# Side-chain replacements in a minibinder against a Bacteroidota transcriptional regulator

The target is a transcriptional regulator from Bacteroidota.

Target sequence: MEGESDFISIPEDEVLFKKQYYSIGEVSAMFQLNTSLLRYWETEFDILKPRKNRKGDRHFRPEDIKNLYLIHHLLRQRKYTIEGAKDYLKKNKSKAQQNFELIQRLQKLKGFLLELKAGL

Starting binder sequence: SPEEEAERMRRIFRKLEAAAKTLAELRAEVKKAREEAGDEDAGEIKELEDALEEVEELYPLVIRIAILKARALQRHYARKGVTIHLDYEEFLNQ

Predicted complex (target, then binder):
Amino acid sequence: MEGESDFISIPEDEVLFKKQYYSIGEVSAMFQLNTSLLRYWETEFDILKPRKNRKGDRHFRPEDIKNLYLIHHLLRQRKYTIEGAKDYLKKNKSKAQQNFELIQRLQKLKGFLLELKAGL
Amino acid sequence: SPEEEAERMRRIFRKLEAAAKTLAELRAEVKKAREEAGDEDAGEIKELEDALEEVEELYPLVIRIAILKARALQRHYARKGVTIHLDYEEFLNQ
Repeated sequence: MEGESDFISIPEDEVLFKKQYYSIGEVSAMFQLNTSLLRYWETEFDILKPRKNRKGDRHFRPEDIKNLYLIHHLLRQRKYTIEGAKDYLKKNKSKAQQNFELIQRLQKLKGFLLELKAGL
Repeated sequence: SPEEEAERMRRIFRKLEAAAKTLAELRAEVKKAREEAGDEDAGEIKELEDALEEVEELYPLVIRIAILKARALQRHYARKGVTIHLDYEEFLNQ
């Protein structure tokens, strides 16, 4: 009940979008994923388009991080295979994004209520 | 001070009132997602409904705890001859 997604630490949009670029190390820390797995997902999913600097270091934009979060959700929570997630996103990207945002809003409300409870 | 504690509790109840509005909106959106879903979305819809259920169960619990705390605070100050007014009765009918 508290093992899988409780360790993801992705900033709220207001904070996330204040910074133009995130290093692969920062993204690795957010998702608790090693960098080789992140690179592999980049090669598999068209919606992940991080830029590389002159040294070849990956720079993730906030939009890339949001897309990665959706992919992470499909693979880890919904248990899709890589191929299954690619197919689902190809056919249902808009619906998948809308439903994932709804999940996030429900989780945010839950967190807000838990914070209120803790202050009582 | 009794005034500070009373205002803190009033603020909590105002936040819970706002949360009720947000919860009502989310409930409607989950219902809409269910109506628009096909068979391929069954797991995703179940995830949405489970998440909503968690909030639906949590909200009345927080309300109950807040009411119990409000009553305890009123009793505490009543014993000292101080009456504080906390506007939580509208939550007793929910």

All structures and outcomes described here come from prediction rather than measurement.

## Step 1. I65L

Ile65, in helix 2 of the binder, rests against the target's Lys117 and Leu120. I65L appears to have no effect on predicted binding. Leucine stays on Lys117 but loses Leu120, which suggests that this particular contact is dispensable. The starting design remains the best so far.

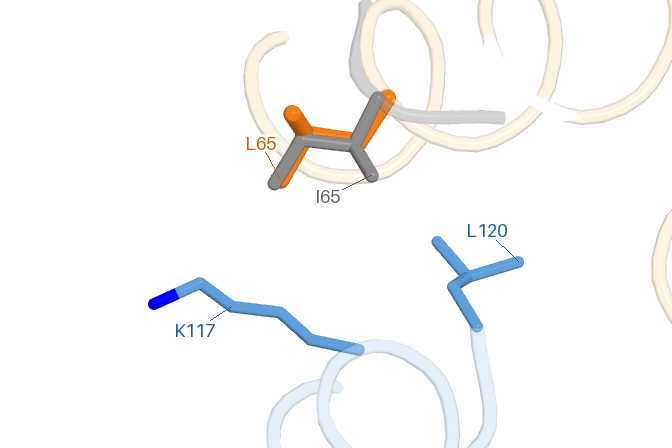
I65L beside target Lys117 and Leu120, with the old side chain in gray, the new one in orange and target residues in blue. Only one of the repeated predictions is pictured each time, with dashes for its possible hydrogen bonds; the text follows the consensus of the predictions, so the two can differ.

## Step 2. L48F

Binder Leu48, in helix 2, lies against target Asn99, Leu102 and Ile103. Given L48F, the variant is expected to roughly equal the best design so far in binding. The ring keeps the same partners, while binder Asp41 loses its hydrogen bond to target Tyr88 and its packing against Lys95. The site seems to accept a larger hydrophobic group without rewarding it, and Leu48 stays.

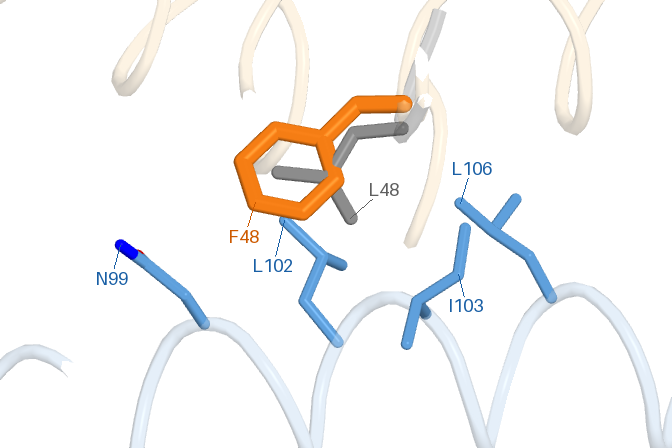
L48F with target Asn99, Leu102, Ile103 and Leu106.

## Step 3. D41Y

Asp41, in binder helix 2, hydrogen-bonds to target Tyr88 and meets Lys95 through both packing and a salt bridge. Assuming the binder acquires D41Y, the complex is predicted to be about as stable as before. Tyrosine still leans on Lys95, but gives up the salt bridge and hydrogen-bonds to target Asn92 instead of Tyr88. These changes may cancel, and the replacement is not kept.

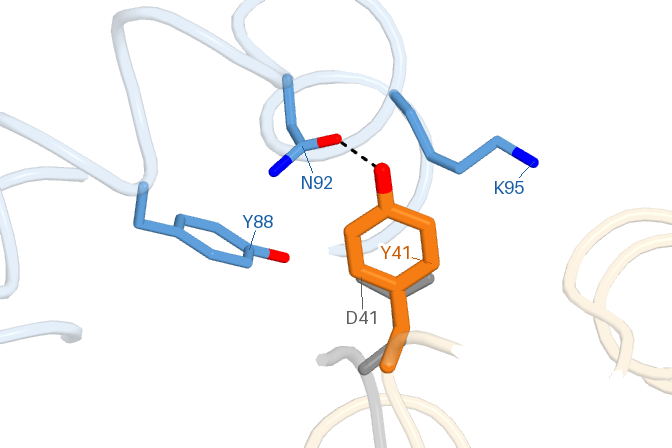
D41Y with target Tyr88, Asn92 and Lys95.

## Step 4. E36S

Glu36, in binder helix 1, only grazes target Lys95. For E36S, the prediction is essentially unchanged binding. Serine is just as marginal a neighbor of Lys95, so the glutamate's charge probably contributes little from this position. The replacement is set aside.

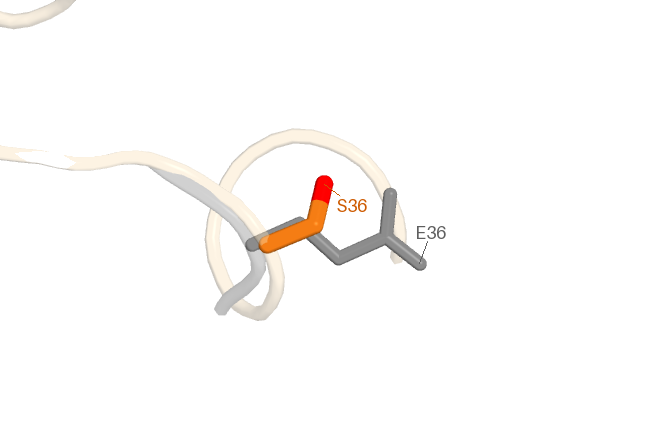
E36S, with no target residue near enough to be drawn.

## Step 5. I65D

This replacement puts an acid in place of binder Ile65, which makes nonpolar contact with target Lys117 and Leu120. Per the model, I65D probably does not alter affinity. Aspartate exchanges that packing for a salt bridge to Lys117. Lysine offers both a hydrocarbon stem and a charged tip, which may explain why isoleucine, leucine and aspartate serve about equally. Ile65 is retained.

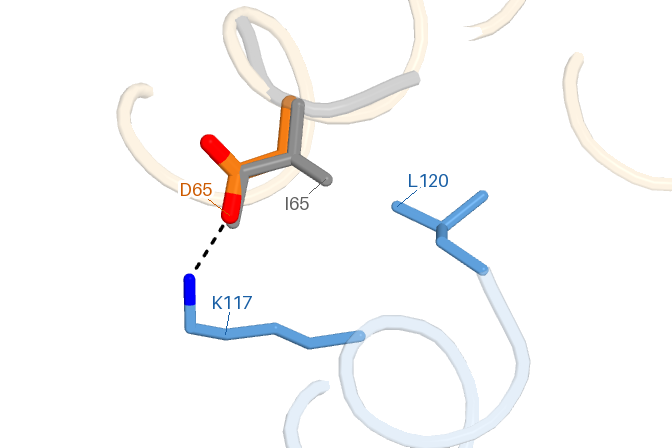
I65D with target Lys117 and Leu120.

## Step 6. E40I

Glu40, in binder helix 2, has only glancing contact with target Tyr80, Tyr88, Asn92 and Lys95. E40I appears to leave predicted binding where it was. Isoleucine settles against Tyr88, while the neighboring binder Asp41 loses its packing against Lys95. The gain plausibly offsets the loss, and Glu40 stays.

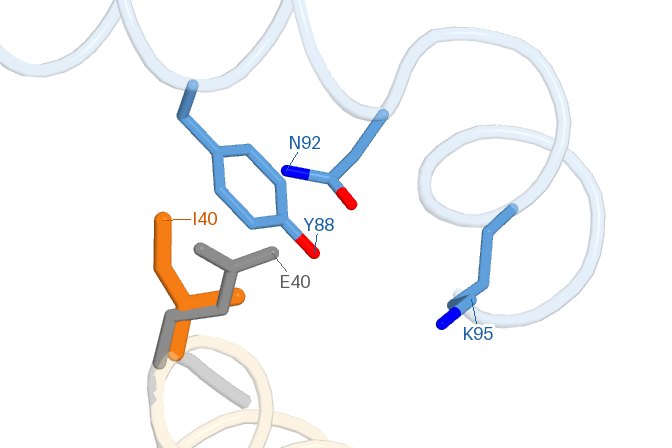
E40I with target Tyr88, Asn92 and Lys95.

## Step 7. K69S

Lys69, farther along binder helix 2, scarcely reaches Leu120, the last residue of the target sequence. Given K69S, the variant is expected to match the best design so far in binding. Serine also just brushes Leu120, suggesting that the position is too peripheral for this loss of length and charge to matter. Lys69 is kept.

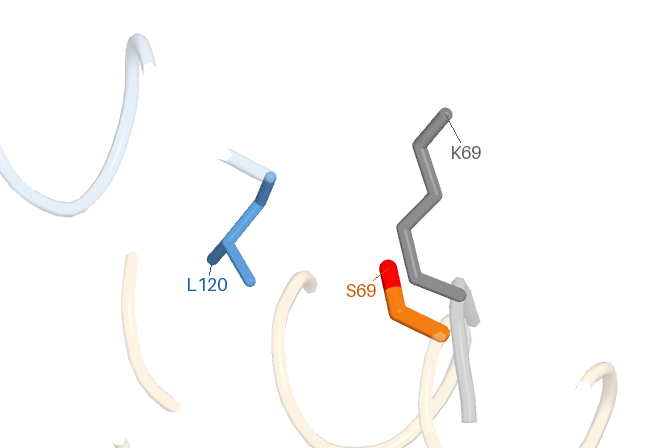
K69S with target Leu120.

## Step 8. L58I

Leu58, in binder helix 2, sits among target Lys110, Leu113 and Leu114. With L58I in the binder, the modelled complex is about as stable as before. Isoleucine reaches the same residues, so the patch seems indifferent to where an aliphatic side chain of this size branches. The starting design is still the best so far.

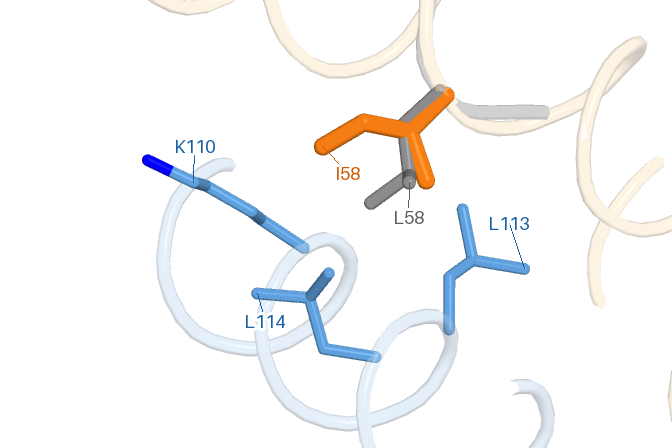
L58I with target Lys110, Leu113 and Leu114.

## Step 9. D41Q

A longer, neutral amide replaces binder Asp41, which hydrogen-bonds to target Tyr88 and lies against Lys95 in a salt bridge. The prediction for D41Q is enhanced binding. Glutamine hydrogen-bonds to target Asn92 instead of Tyr88 and stays against Lys95 without the salt bridge. Elsewhere, binder Glu36 gains a backbone hydrogen bond to Lys95, and binder Thr22 loses contact with target Leu109.

Tyrosine at this position also removes the charge and reaches Asn92, without benefit, so those features alone do not explain the gain. The slimmer, more flexible glutamine may let the nearby backbone settle more favorably around Lys95. D41Q is carried forward in the new best design so far.

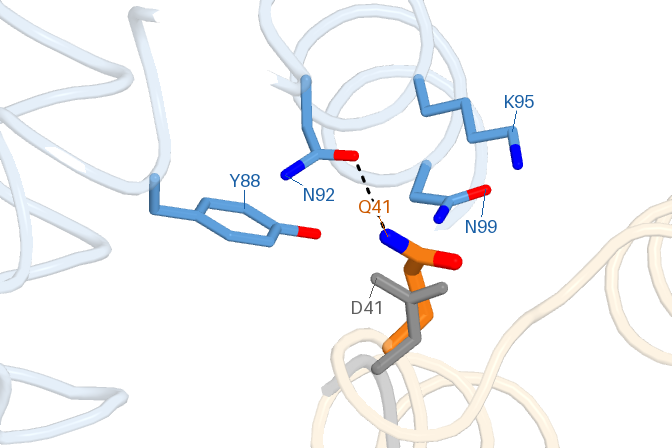
D41Q with target Tyr88, Asn92, Lys95 and Asn99.

## Step 10. G43W

Gly43, in binder helix 2, makes only faint contact with target Arg78. Per the model, G43W probably lowers affinity. Tryptophan finds no lasting partner on the target, although binder Thr22 regains its contact with target Leu109. The contacts give no clear cause, but the bulky ring may hinder close approach near Arg78 while adding no packing of its own. Gly43 stays.

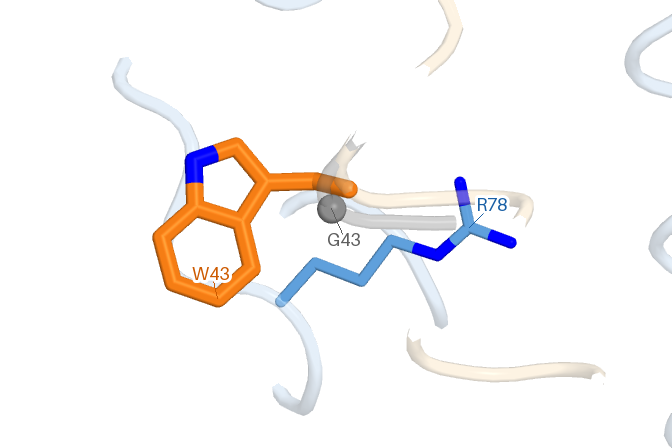
G43W with target Arg78.

## Step 11. L61F

Leu61, in binder helix 2, lies just within reach of target Lys117. L61F appears to have no effect on computed binding. The ring now rests against Lys117, but contact with a flexible and presumably exposed lysine may be worth little. The replacement is not carried forward.

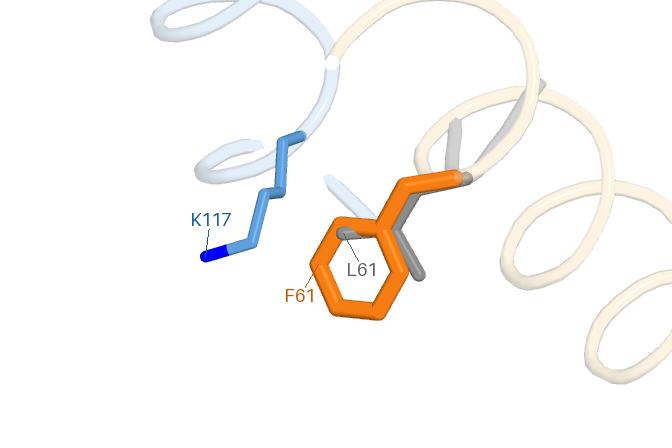
L61F with target Lys117.

## Step 12. I12V

Ile12, in binder helix 1, makes hydrophobic contact with target Leu120. Given I12V, the variant is expected to bind about as well as the best design so far. Valine preserves the contact despite being one carbon smaller, so the extra reach of isoleucine seems unnecessary. With nothing gained, Ile12 remains.

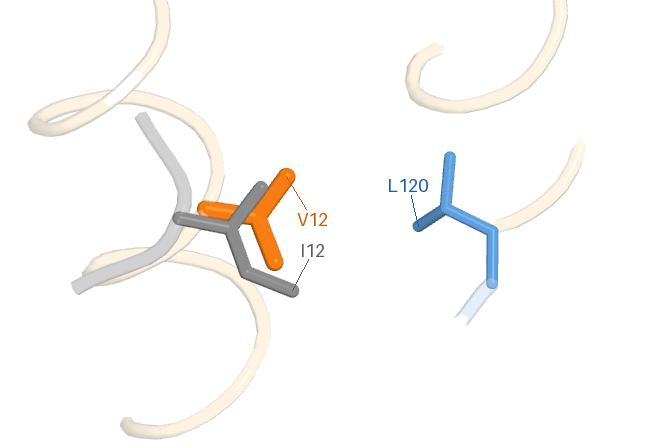
I12V with target Leu120.

## Step 13. E29L

Glu29, in binder helix 1, lies against target Leu102 and forms a salt bridge with Arg105. Assuming the binder acquires E29L, the predicted stability of the complex is about the same. Leucine keeps Leu102 but cannot pair with Arg105, which forms a salt bridge with binder Glu25 instead. Binder Leu26 also loses contact with target Leu109. The acid one helical turn away may compensate for the missing charge. Glu29 is retained.

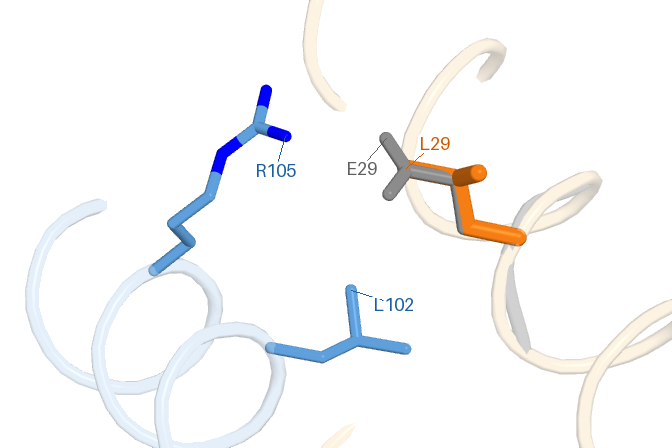
E29L with target Leu102 and Arg105.

## Step 14. E44D

In the best design so far, Glu44 of binder helix 2 engages target Tyr88 and Asn99 through both hydrogen bonds and packing. For E44D, the prediction is no appreciable change in binding. The shorter aspartate keeps the hydrogen bonds and the packing against Asn99, loses the packing against Tyr88, and adds a salt bridge to target Arg78. This looks like an even trade, and Glu44 stays.

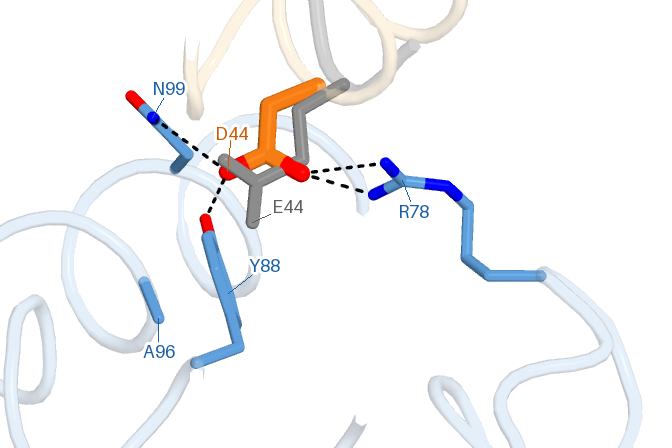
E44D with target Arg78, Tyr88, Ala96 and Asn99.

## Step 15. A51F

The methyl group of Ala51, in binder helix 2, touches target Leu106. Per the model, A51F probably leaves affinity unaltered. Phenylalanine extends the contact to target Gln107, so there seems to be room for a larger residue, although a flat ring may not fit closely enough to profit from it. The replacement is not kept.

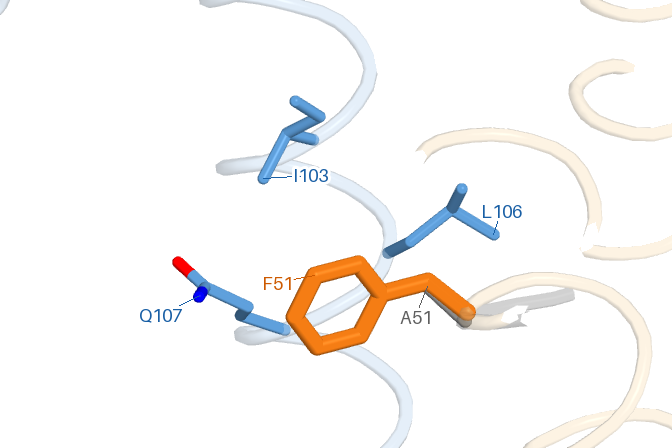
A51F with target Ile103, Leu106 and Gln107.

## Step 16. E44M

A flexible, nonpolar side chain replaces binder Glu44, which lies against target Tyr88 and Asn99 and hydrogen-bonds to both. E44M appears to make no difference to predicted binding. Methionine gives up the hydrogen bonds and nestles against target Ala96, Asn99 and Phe100. Binder Leu26 loses contact with target Leu109, as does binder Leu48 with target Asn99. New hydrophobic contact plausibly balances these losses. The best design so far still carries only D41Q.

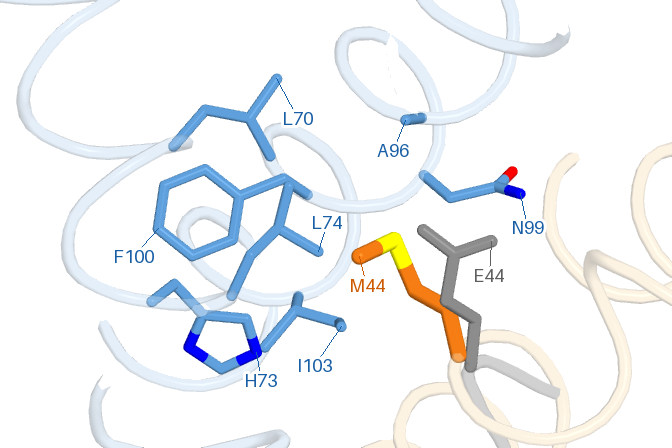
E44M with surrounding target residues, including His73, Ala96, Asn99, Phe100 and Ile103.

## Step 17. E54P

Glu54, within binder helix 2, forms a salt bridge with target Lys110. Given E54P, the variant is expected to fall short of the best design so far in binding. Proline touches Lys110 but cannot pair with its charge. Binder Leu58 loses its contact with that lysine, while binder Glu47 gains packing against target Arg78.

Proline lacks a backbone amide hydrogen and tends to bend helices. Distortion of helix 2 and loss of the salt bridge are both plausible causes, and this step cannot separate them. Glu54 stays.

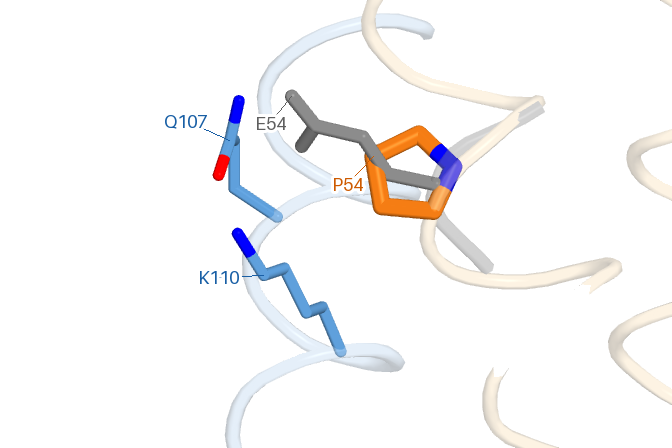
E54P with target Gln107 and Lys110.

## Step 18. A51I

A branched aliphatic residue replaces binder Ala51, whose only partner is target Leu106. Assuming the binder acquires A51I, the complex is predicted to be more stable. Isoleucine lies against target Leu106 and Gln107. Farther away, binder Gln41 gains a hydrogen bond to target Tyr88, and the backbone of binder Gly43 gains one to target Arg78.

Phenylalanine reaches Leu106 and Gln107 too, without benefit, so shape probably matters more than added bulk. The compact isoleucine may fill the space in a way that also seats the early part of helix 2 more closely. A51I is kept.

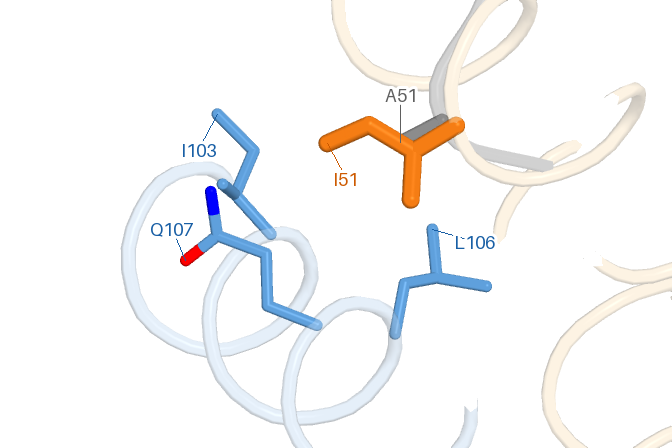
A51I with target Ile103, Leu106 and Gln107.

## Final design

The best design overall carries D41Q+A51I. It is predicted to bind far better than the starting design, and its interface is modelled with confidence.

Final binder sequence: SPEEEAERMRRIFRKLEAAAKTLAELRAEVKKAREEAGDEQAGEIKELEDILEEVEELYPLVIRIAILKARALQRHYARKGVTIHLDYEEFLNQ

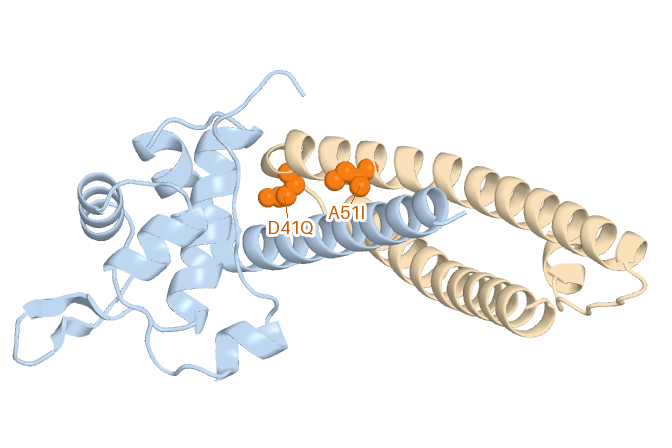
The final complex, with the target in pale blue, the binder in pale orange and the side chains of D41Q+A51I as orange spheres.

## What the predictions favor against this target

The predictions favor a pair of helices that present hydrophobic side chains to the target's leucine-rich stretch from Leu102 to Leu120. In binder helix 2, Leu48, Ile51 and Leu52 cover target Leu102, Ile103 and Leu106. Binder Val55, Leu58 and Tyr59 continue over target Leu109, Leu113 and Leu114, and binder Val62, Ile65 and Ala66 meet target Lys117 and Leu120. Helix 1 runs back along the same stretch through binder residues including Ile12, Leu16, Ala19, Leu23, Leu26 and Val30. Many of these positions are untested, so their importance is inferred from the modelled structure.

The clearest preferences are at binder position 51, where branched isoleucine does better than alanine and an aromatic ring does not, and at position 41, where glutamine does better than aspartate and tyrosine does not. Gln41 belongs to a polar network in which binder Glu40, Glu44 and Glu47 also take part, facing target His73, Arg78, Tyr88, Asn92, Lys95 and Asn99. Binder Glu29 and Glu54 complement target Arg105 and Lys110, although Glu25 seems able to stand in for Glu29.

Binder positions 12, 48 and 58 accept the other hydrophobic residues tried, and positions 44 and 65 accept either acidic or nonpolar ones. The replacements at the lightly engaged positions 36, 40, 61 and 69 bring no predicted gain, even where they add a contact. The predictions argue against tryptophan at binder position 43, where the glycine backbone meets target Arg78, and against proline at position 54, which removes a salt bridge and may distort the helix that carries most of the interface.